The starting design was an antibody Fv modeled against a KH domain-containing protein from Spiroplasma.

Target: MYIDELTKLIEPLINKEDSILFYEIRQLPSLEQDIVNLLVMCHQEIFGHVVGKNGQVANSLRKLINLRSAIDYKKVNLTFELL

Starting design: VH: EVQLQESGPSLVKPSQTLSLTCSVTGDEYYSHGGSWIRKFPGNKLEYMGYIDYDGDTYYHPSLKSRISITRDTSKNQYYLQLNSVTTEDTATYYCASALMVVWGAGTTVTVSS VL: DIVLTQSPATLSVTPGDSVSLSCRASQSIKDDLHWYQQKSHESPRLLIKYASTLMSGIPSRFSGSGSGTDFTLSINSVETEDFGMYFCQQLKSYPLTFGGGTKLEIK

Here is the predicted structure of the unmutated complex.
């Protein structure tokens, strides 16, 4: 559910035809039942587009996905790493 | 190119507090969250804990009573504090990114009288 | 805690040999297993994520297999640069844990 929503938010930031080859999203373990930990692994050439200067794009992604997760009484934590 | 580098004392006396700094260069994103790992003599690795991008922390249960991980994003740094050390805390300490894809060079800390 | 048992503890080989390193989990971790290499005087390097996915920049002679409880790191035709320690790590549940390591050394 949240992986699909996050994918919809990330795809416009990547101007590539086979964009799915440049990143992967995986769920990590969580210590709390209402926290969802997502890892976004990005190739170096798109990392700056997804995270943005000073993390501004990443922060916007966090805000948007949490508008969706609040309906479920959950918090989504996003972590970004180089692939 | 992102780089992580640990700094701090190489020798700490028992019962004192161990304080280490992870300095981040090349990509400031990695200063907002990260992990601490240590390697004991005999090659045993232990995941110590993590600070996330929101500043929330996650600690190994055996360390929870004496560990603190904090950050200062204005300095591109995050920190480890381990209270009440004993000789069993002698190890090489690493900072690393959240999924441990990027690691610092490591710093060896000896706890001895 | 999930215990990872690596075997053998030490593996002595000649360059050119092909080898397999074992990691066994005390309970099912599906494919949530990473493999790291650590050479003398270096920090660990992530070789394989999620049991079988080779990290960018890692030579194709490395491969990983397995799921559930039994995992294998294979090196096809060991090169002199491959000698060092190899660790597995599980990412299924907290606390995150590492195996005890396998030392790959020259015969």
């Amino acid at each position: 559910m949240y992986i699909d929503e996050l994918t919809k938010l990330i795809e416009p930031l990547i101007n590539k035809e086979d964009s799915i080859l440049f990143y992967e999203i995986r769920q990590l373990p969580s210590l709390e039942q209402d926290i969802v930990n997502l890892l976004v692994m990005c190739h170096q050439e798109i990392f700056g587009h997804v995270v943005g200067k000073n993390g501004q794009v990443a922060n916007s992604l966090r805000k948007l996905i949490n508008l969706r997760s609040a309906i479920d009484y959950k918090k989504v934590n996003l972590t970004f790493e180089l692939l | 190119e992102v780089q992580l580098q640990e700094s701090g004392p190489s020798l700490v006396k028992p019962s004192q507090t161990l304080s280490l700094t992870c300095s981040v260069t090349g990509d400031e994103y990695y200063s907002h969250g990260g992990s601490w790992i240590r390697k004991f003599p005999g090659n045993k690795l232990e995941y110590m804990g993590y600070i996330d991008y929101d500043g929330d922390t996650y600690y190994h249960p055996s360390l929870k009573s004496r560990i603190s991980i904090t950050r200062d994003t204005s300095k591109n740094q995050y920190y480890l504090q381990l209270n009440s050390v004993t000789t069993e805390d002698t190890a090489t300490y690493y900072c690393a990114s959240a999924l441990m894809v990027v690691w610092g060079a490591g710093t060896t800390v000896t706890v001895s009288s | 805690d999930i215990v990872l048992t690596q075997s053998p503890a030490t593996l002595s080989v000649t360059p050119g040999d092909s080898v397999s390193l074992s990691c066994r989990a005390s309970q099912s971790i599906k494919d949530d297993l990473h493999w790291y290499q650590q050479k003398s005087h270096e920090s660990p390097r992530l070789l394989i994520k999620y049991a079988s996915t080779l990290m960018s920049g890692i030579p194709s002679r490395f491969s990983g297999s397995g799921s559930g409880t039994d995992f294998t790191l294979s090196i096809n035709s060991v090169e002199t640069e491959d000698f060092g320690m190899y660790f597995c790590q599980q990412l299924k549940s907290y606390p995150l844990t590492f195996g005890g390591g396998t030392k790959l050394e020259i015969k």

Binder residues are marked HC (heavy chain) or LC (light chain) and numbered sequentially along each chain; unmarked residues are the target's. The HC loops lay across the strand running from K75 to L82 and reached the helical residues F47, N59 and R62. The LC paired charges with E24 and R26 and touched the loop at P29. All structures, and all judgments of whether binding rose or fell, were computed rather than measured.

Round 1 changed HC E to K at position 28, HC Y to W at 29 and LC Y to D at 50. The old residues had touched, respectively, N54; F47, V51, R62 and F80; and R26. The modeling suggested that these substitutions greatly loosened binding relative to the starting reference. No reliable pose emerged, leaving the cause unclear.

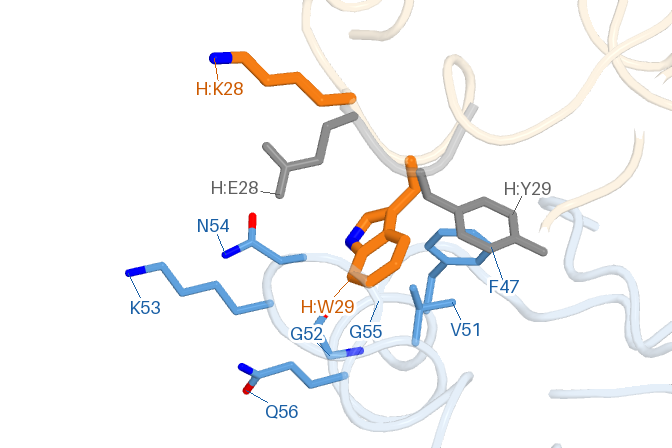
HC Y to W at 29 and E to K at 28, laid onto the earlier pose near F47, V51 and N54, with old side chains gray, new ones orange and target residues blue. In every panel, a dashed line is a polar contact in that particular model; the discussion ignores those that don't recur across predictions.

Round 2 changed HC V to L at position 101, LC D to T at 31 and LC L to Y at 96. The valine had packed on E81, the aspartate had paired with R26, and the leucine had no steady contact. Predicted affinity declined sharply, and the variant could not be placed with confidence. Removing a charge partner of R26 may have contributed.

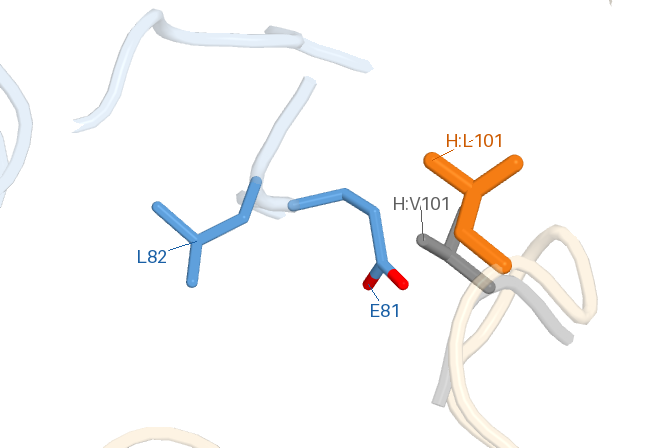
HC V to L at 101, beside E81 and L82.

Round 3 changed HC D to V at position 52 and HC D to E at 54. The former had grazed N77, and the latter had formed a salt bridge with K75. Here, modeled binding got much better, and the variant became the reference. HC V52 packed on N77, while HC E54 formed a salt bridge with R62 and a hydrogen bond to the L78 backbone. HC Y53 and HC D56 gained hydrogen bonds to N59 and N77. Glutamate's extra length probably brought R62 within reach while HC D56 still served K75, though neither substitution was tested alone.

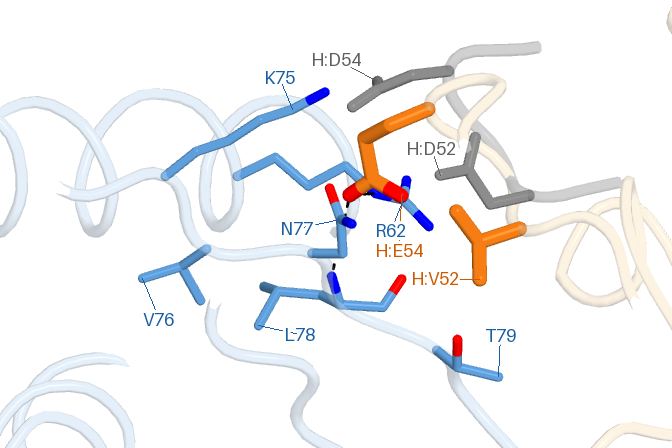
HC D to E at 54 and D to V at 52, near R62, K75, N77 and L78.

Round 4 changed HC E to T at position 54 and HC D to E at 56, the partners of R62 and K75. The prediction was for far looser binding than the reference, with no dependable pose. Threonine, short and neutral, presumably could not replace the bridge to R62.

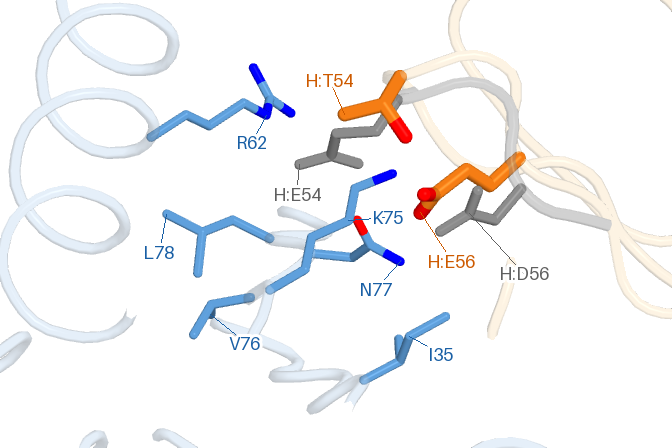
HC E to T at 54 and D to E at 56, laid onto the earlier pose near R62, K75 and N77.

Round 5 changed HC D to E at position 56, HC A to N at 98, and LC Y to F at both 50 and 94. These had contacted, in order, K75 and N77; E81; R26 and M41; and P29 through L31. Computed affinity fell steeply. HC E56 kept its partners and both phenylalanines kept their packing, but HC N98 lost the backbone hydrogen bond to E81, and LC F94 lost tyrosine's bond to the P29 backbone. These modest changes did not readily explain so large a drop.

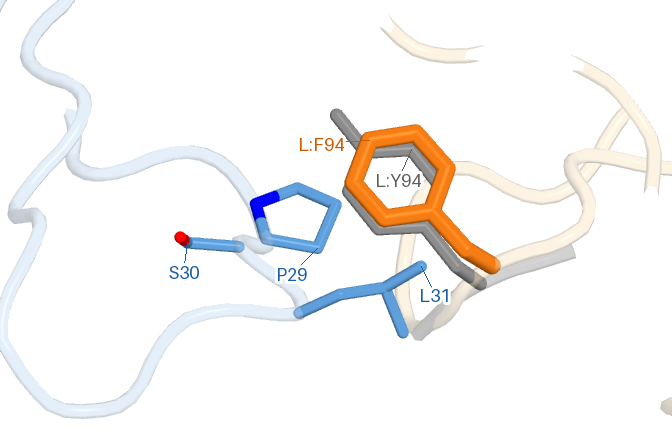
LC Y to F at 94, beside P29, S30 and L31.

Round 6 changed HC V to R at position 52, LC D to N at 31 and LC S to T at 93. The old residues had packed on N77, paired with R26 and brushed P29, respectively. With this set, predicted binding got much worse, and no pose was trustworthy. Arginine may have been too large and too positive for a site near R62 and K75, and R26 again lost an acidic partner.

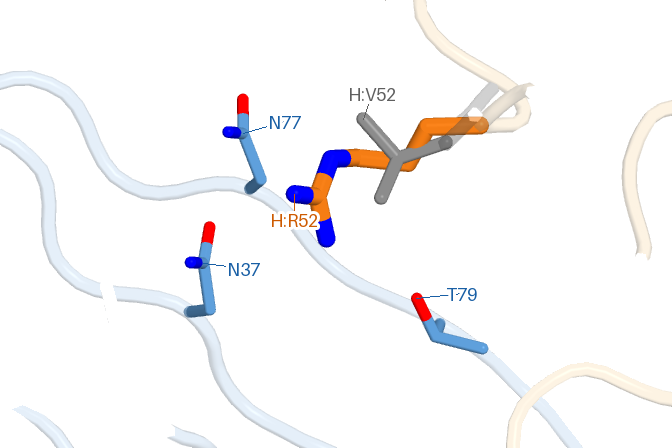
HC V to R at 52, near N37, N77 and T79.

Round 7 changed HC Y to F at position 29, HC Y to K at 50, HC S to Y at 97 and LC S to T at 93. In the reference, these had packed on G55, hydrogen-bonded to N37, hydrogen-bonded to E81 and grazed P29. The modeled complex pointed to much looser binding. The pose shifted, and HC F29 lay on F47 and L82, while HC K50 and HC Y97 found no steady partners. Losing polar anchors on the strands probably outweighed the new packing.

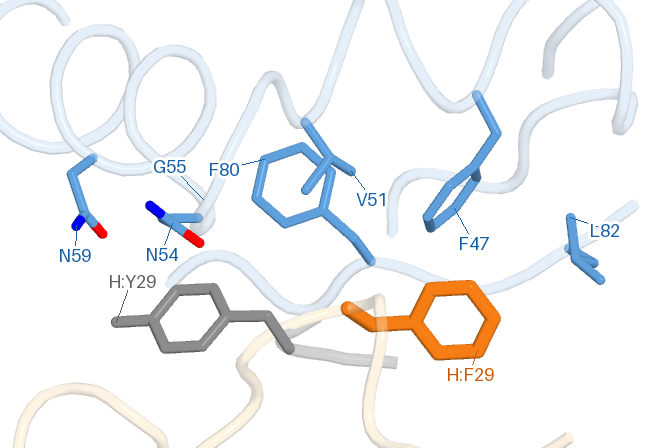
HC Y to F at 29, with F47, G55 and L82.

Round 8 changed LC Y to H at position 50, LC S to M at 93 and LC L to F at 96. The tyrosine had packed on R26 and M41, and the others had only skimmed P29. Expected affinity declined. In a shifted pose, LC H50 lay on E24, the other two made no lasting contact, and HC Y53 lost N59. The smaller ring may have covered R26 and M41 less well.

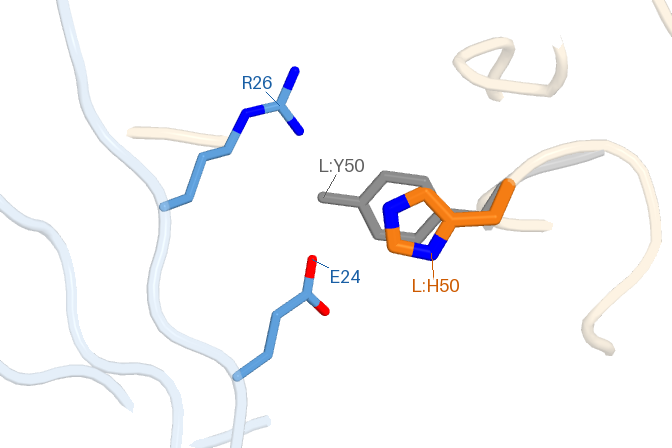
LC Y to H at 50, near E24 and R26, with the old binder laid onto the new pose.

Round 9 changed HC Y to N at position 30, HC Y to F at 50, HC D to V at 56 and HC Y to F at 58. Their contacts had been F47 and E81; N37; K75 and N77; and L31. For this combination, computed binding got far worse, with no convincing placement. Losing the hydroxyl facing N37 and the charge facing K75 was a plausible cause.

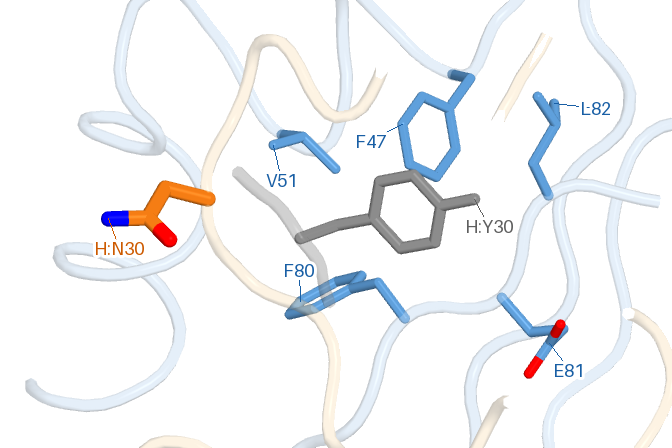
HC Y to N at 30, laid onto the earlier pose near F47, E81 and L82.

Round 10 changed HC V to R at position 52, HC E to S at 54, HC D to S at 56 and HC V to R at 101. The first three had engaged R62, K75, N77 and L78 between them, and the fourth had packed on E81. The modeling indicated greatly loosened binding and gave no firm pose. Removing both acids and adding arginine beside them likely spoiled the match to this basic patch.

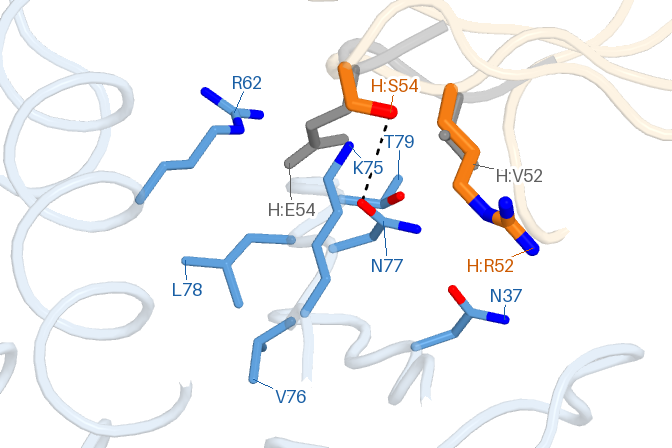
HC E to S at 54 and V to R at 52, near R62, K75 and N77.

Round 11 changed HC Y to T at position 50, HC S to N at 97 and HC L to G at 99. The first two had hydrogen-bonded to N37 and E81, and the leucine had packed on L39, M41 and E81. Predicted affinity dropped heavily, and the pose was uncertain. Glycine would have left the hydrophobic L39 and M41 uncovered, possibly part of the cost.

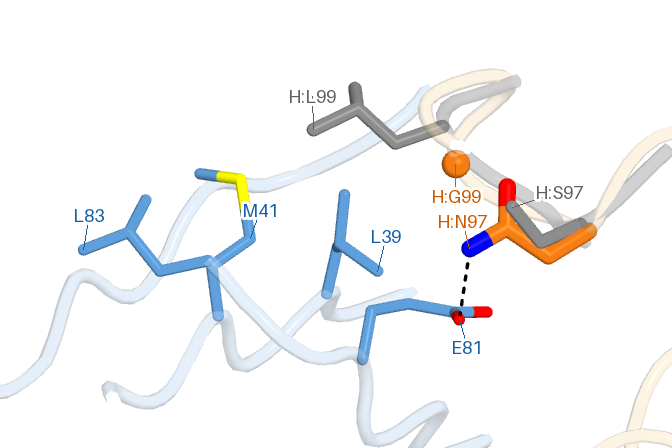
HC L to G at 99 and S to N at 97, near L39, M41 and E81.

Round 12 changed HC G to A at position 33, HC Y to F at 58, HC A to V at 98 and LC Y to W at 94. The glycine had no steady contact; the others had touched L31, E81 and the P29 loop, respectively. This time, modeled binding got better, and the variant became the reference. HC F58 moved onto I35 and N37, HC V98 packed on T79, and LC W94 covered P29 through L31, while HC A33 stayed out of contact. HC Y50 and LC L96 also picked up L28 and P29. Broader nonpolar packing seemed the likely shared benefit.

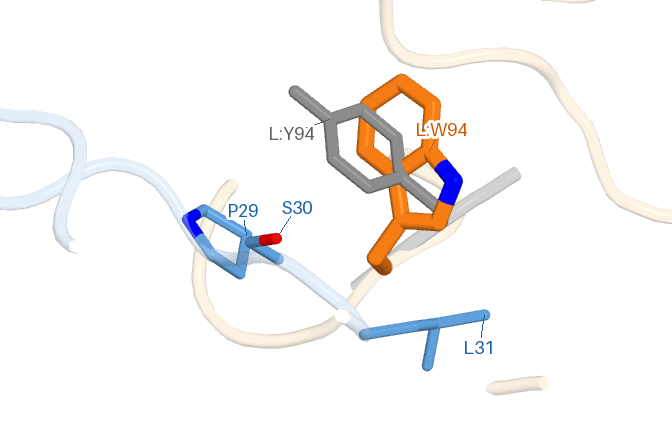
LC Y to W at 94, beside P29, S30 and L31.

Round 13 changed HC D to M at position 27, HC V to Y at 98 and LC W to N at 94. These had grazed F47, packed on T79 and covered the P29 loop. The modeled complex suggested looser binding than the reference. HC M27 reached F47 and L82, and HC Y98 added L28, but LC N94 held only P29, and HC F58 left I35 and N37. The lost aromatic packing apparently outweighed the gains.

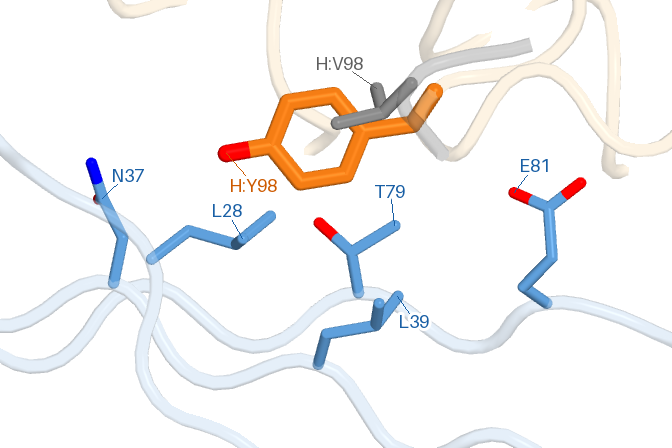
HC V to Y at 98, near L28, T79 and E81.

Round 14 changed HC S to N at position 31, HC H to S at 32 and HC G to W at 34, none of which had steadily touched the target. Computed affinity improved, making this the reference. HC N31 hydrogen-bonded to R62 and paired backbone to backbone with F80. HC S32 bonded to E81 as HC S97 let go of it, and HC A33 packed on T79. The loop appeared to have settled along the strand; any effect of HC W34, which had no steady contact, was presumably indirect.

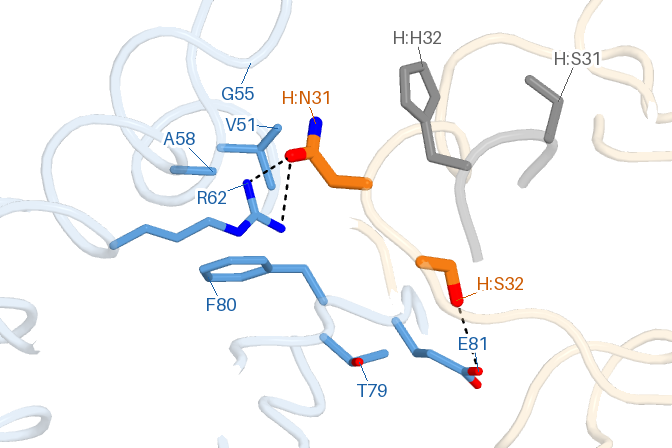
HC S to N at 31 and H to S at 32, near R62, F80 and E81, with the old binder laid onto the new pose.

Round 15 changed HC V to L at position 52, HC E to S at 54 and HC F to H at 58. These had contacted N77; R62, N77 and L78; and I35 and N37. With these substitutions, predicted binding got much worse. HC L52 and HC S54 still touched N77, and HC H58 bonded to N37 and packed on S30 and L31. However, the R62 salt bridge vanished, as did the hydrogen bonds from HC N31 to F80 and HC S32 to E81. As in rounds 4 and 10, a short neutral residue at HC 54 probably gave up an important anchor.

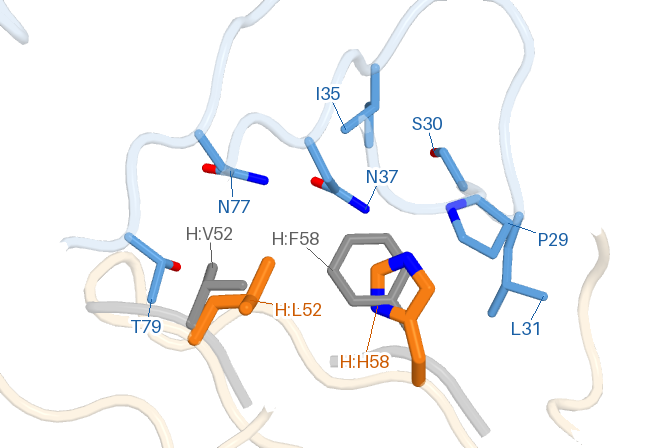
HC F to H at 58 and V to L at 52, near L31, I35, N37 and N77.

The best design was that of round 14, which also carried the substitutions from rounds 3 and 12. It had a confidently modeled interface and was predicted to bind far better than the start.

Final design: VH: EVQLQESGPSLVKPSQTLSLTCSVTGDEYYNSAWSWIRKFPGNKLEYMGYIVYEGDTFYHPSLKSRISITRDTSKNQYYLQLNSVTTEDTATYYCASVLMVVWGAGTTVTVSS VL: DIVLTQSPATLSVTPGDSVSLSCRASQSIKDDLHWYQQKSHESPRLLIKYASTLMSGIPSRFSGSGSGTDFTLSINSVETEDFGMYFCQQLKSWPLTFGGGTKLEIK

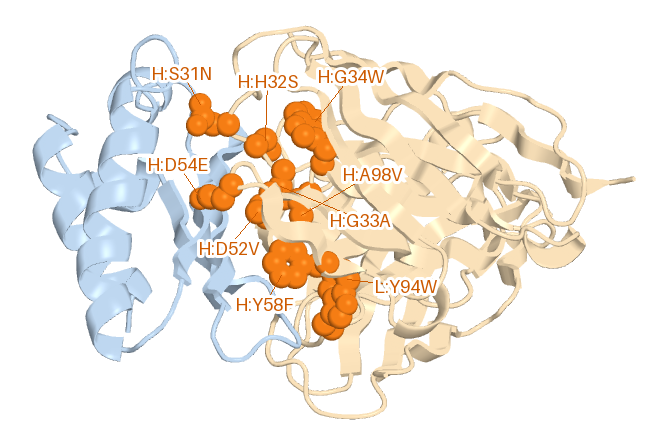
The whole final complex, with the target pale blue, the binder pale orange and side chains that differ from the start as orange spheres.

Overall, the predictions favored acids facing the target's basic residues: glutamate at HC 54 for R62, and aspartates at HC 56 for K75 and at LC 31 and 32 for R26, with LC K49 opposite E24. They favored small polar residues at HC 31 and 32 along F80 and E81, and compact nonpolar ones at HC 52, 98 and 99 over N77, L28, L39 and M41. Aromatics suited the remaining surface: HC Y50 at N37, HC F58 at I35, LC Y50 over R26 and M41, and LC W94 on the P29 loop. They disfavored neutralizing those acids, placing arginine at HC 52, replacing either Y50, and shrinking HC 99 or LC 94. Because substitutions always came in groups, each single-position preference remained an inference.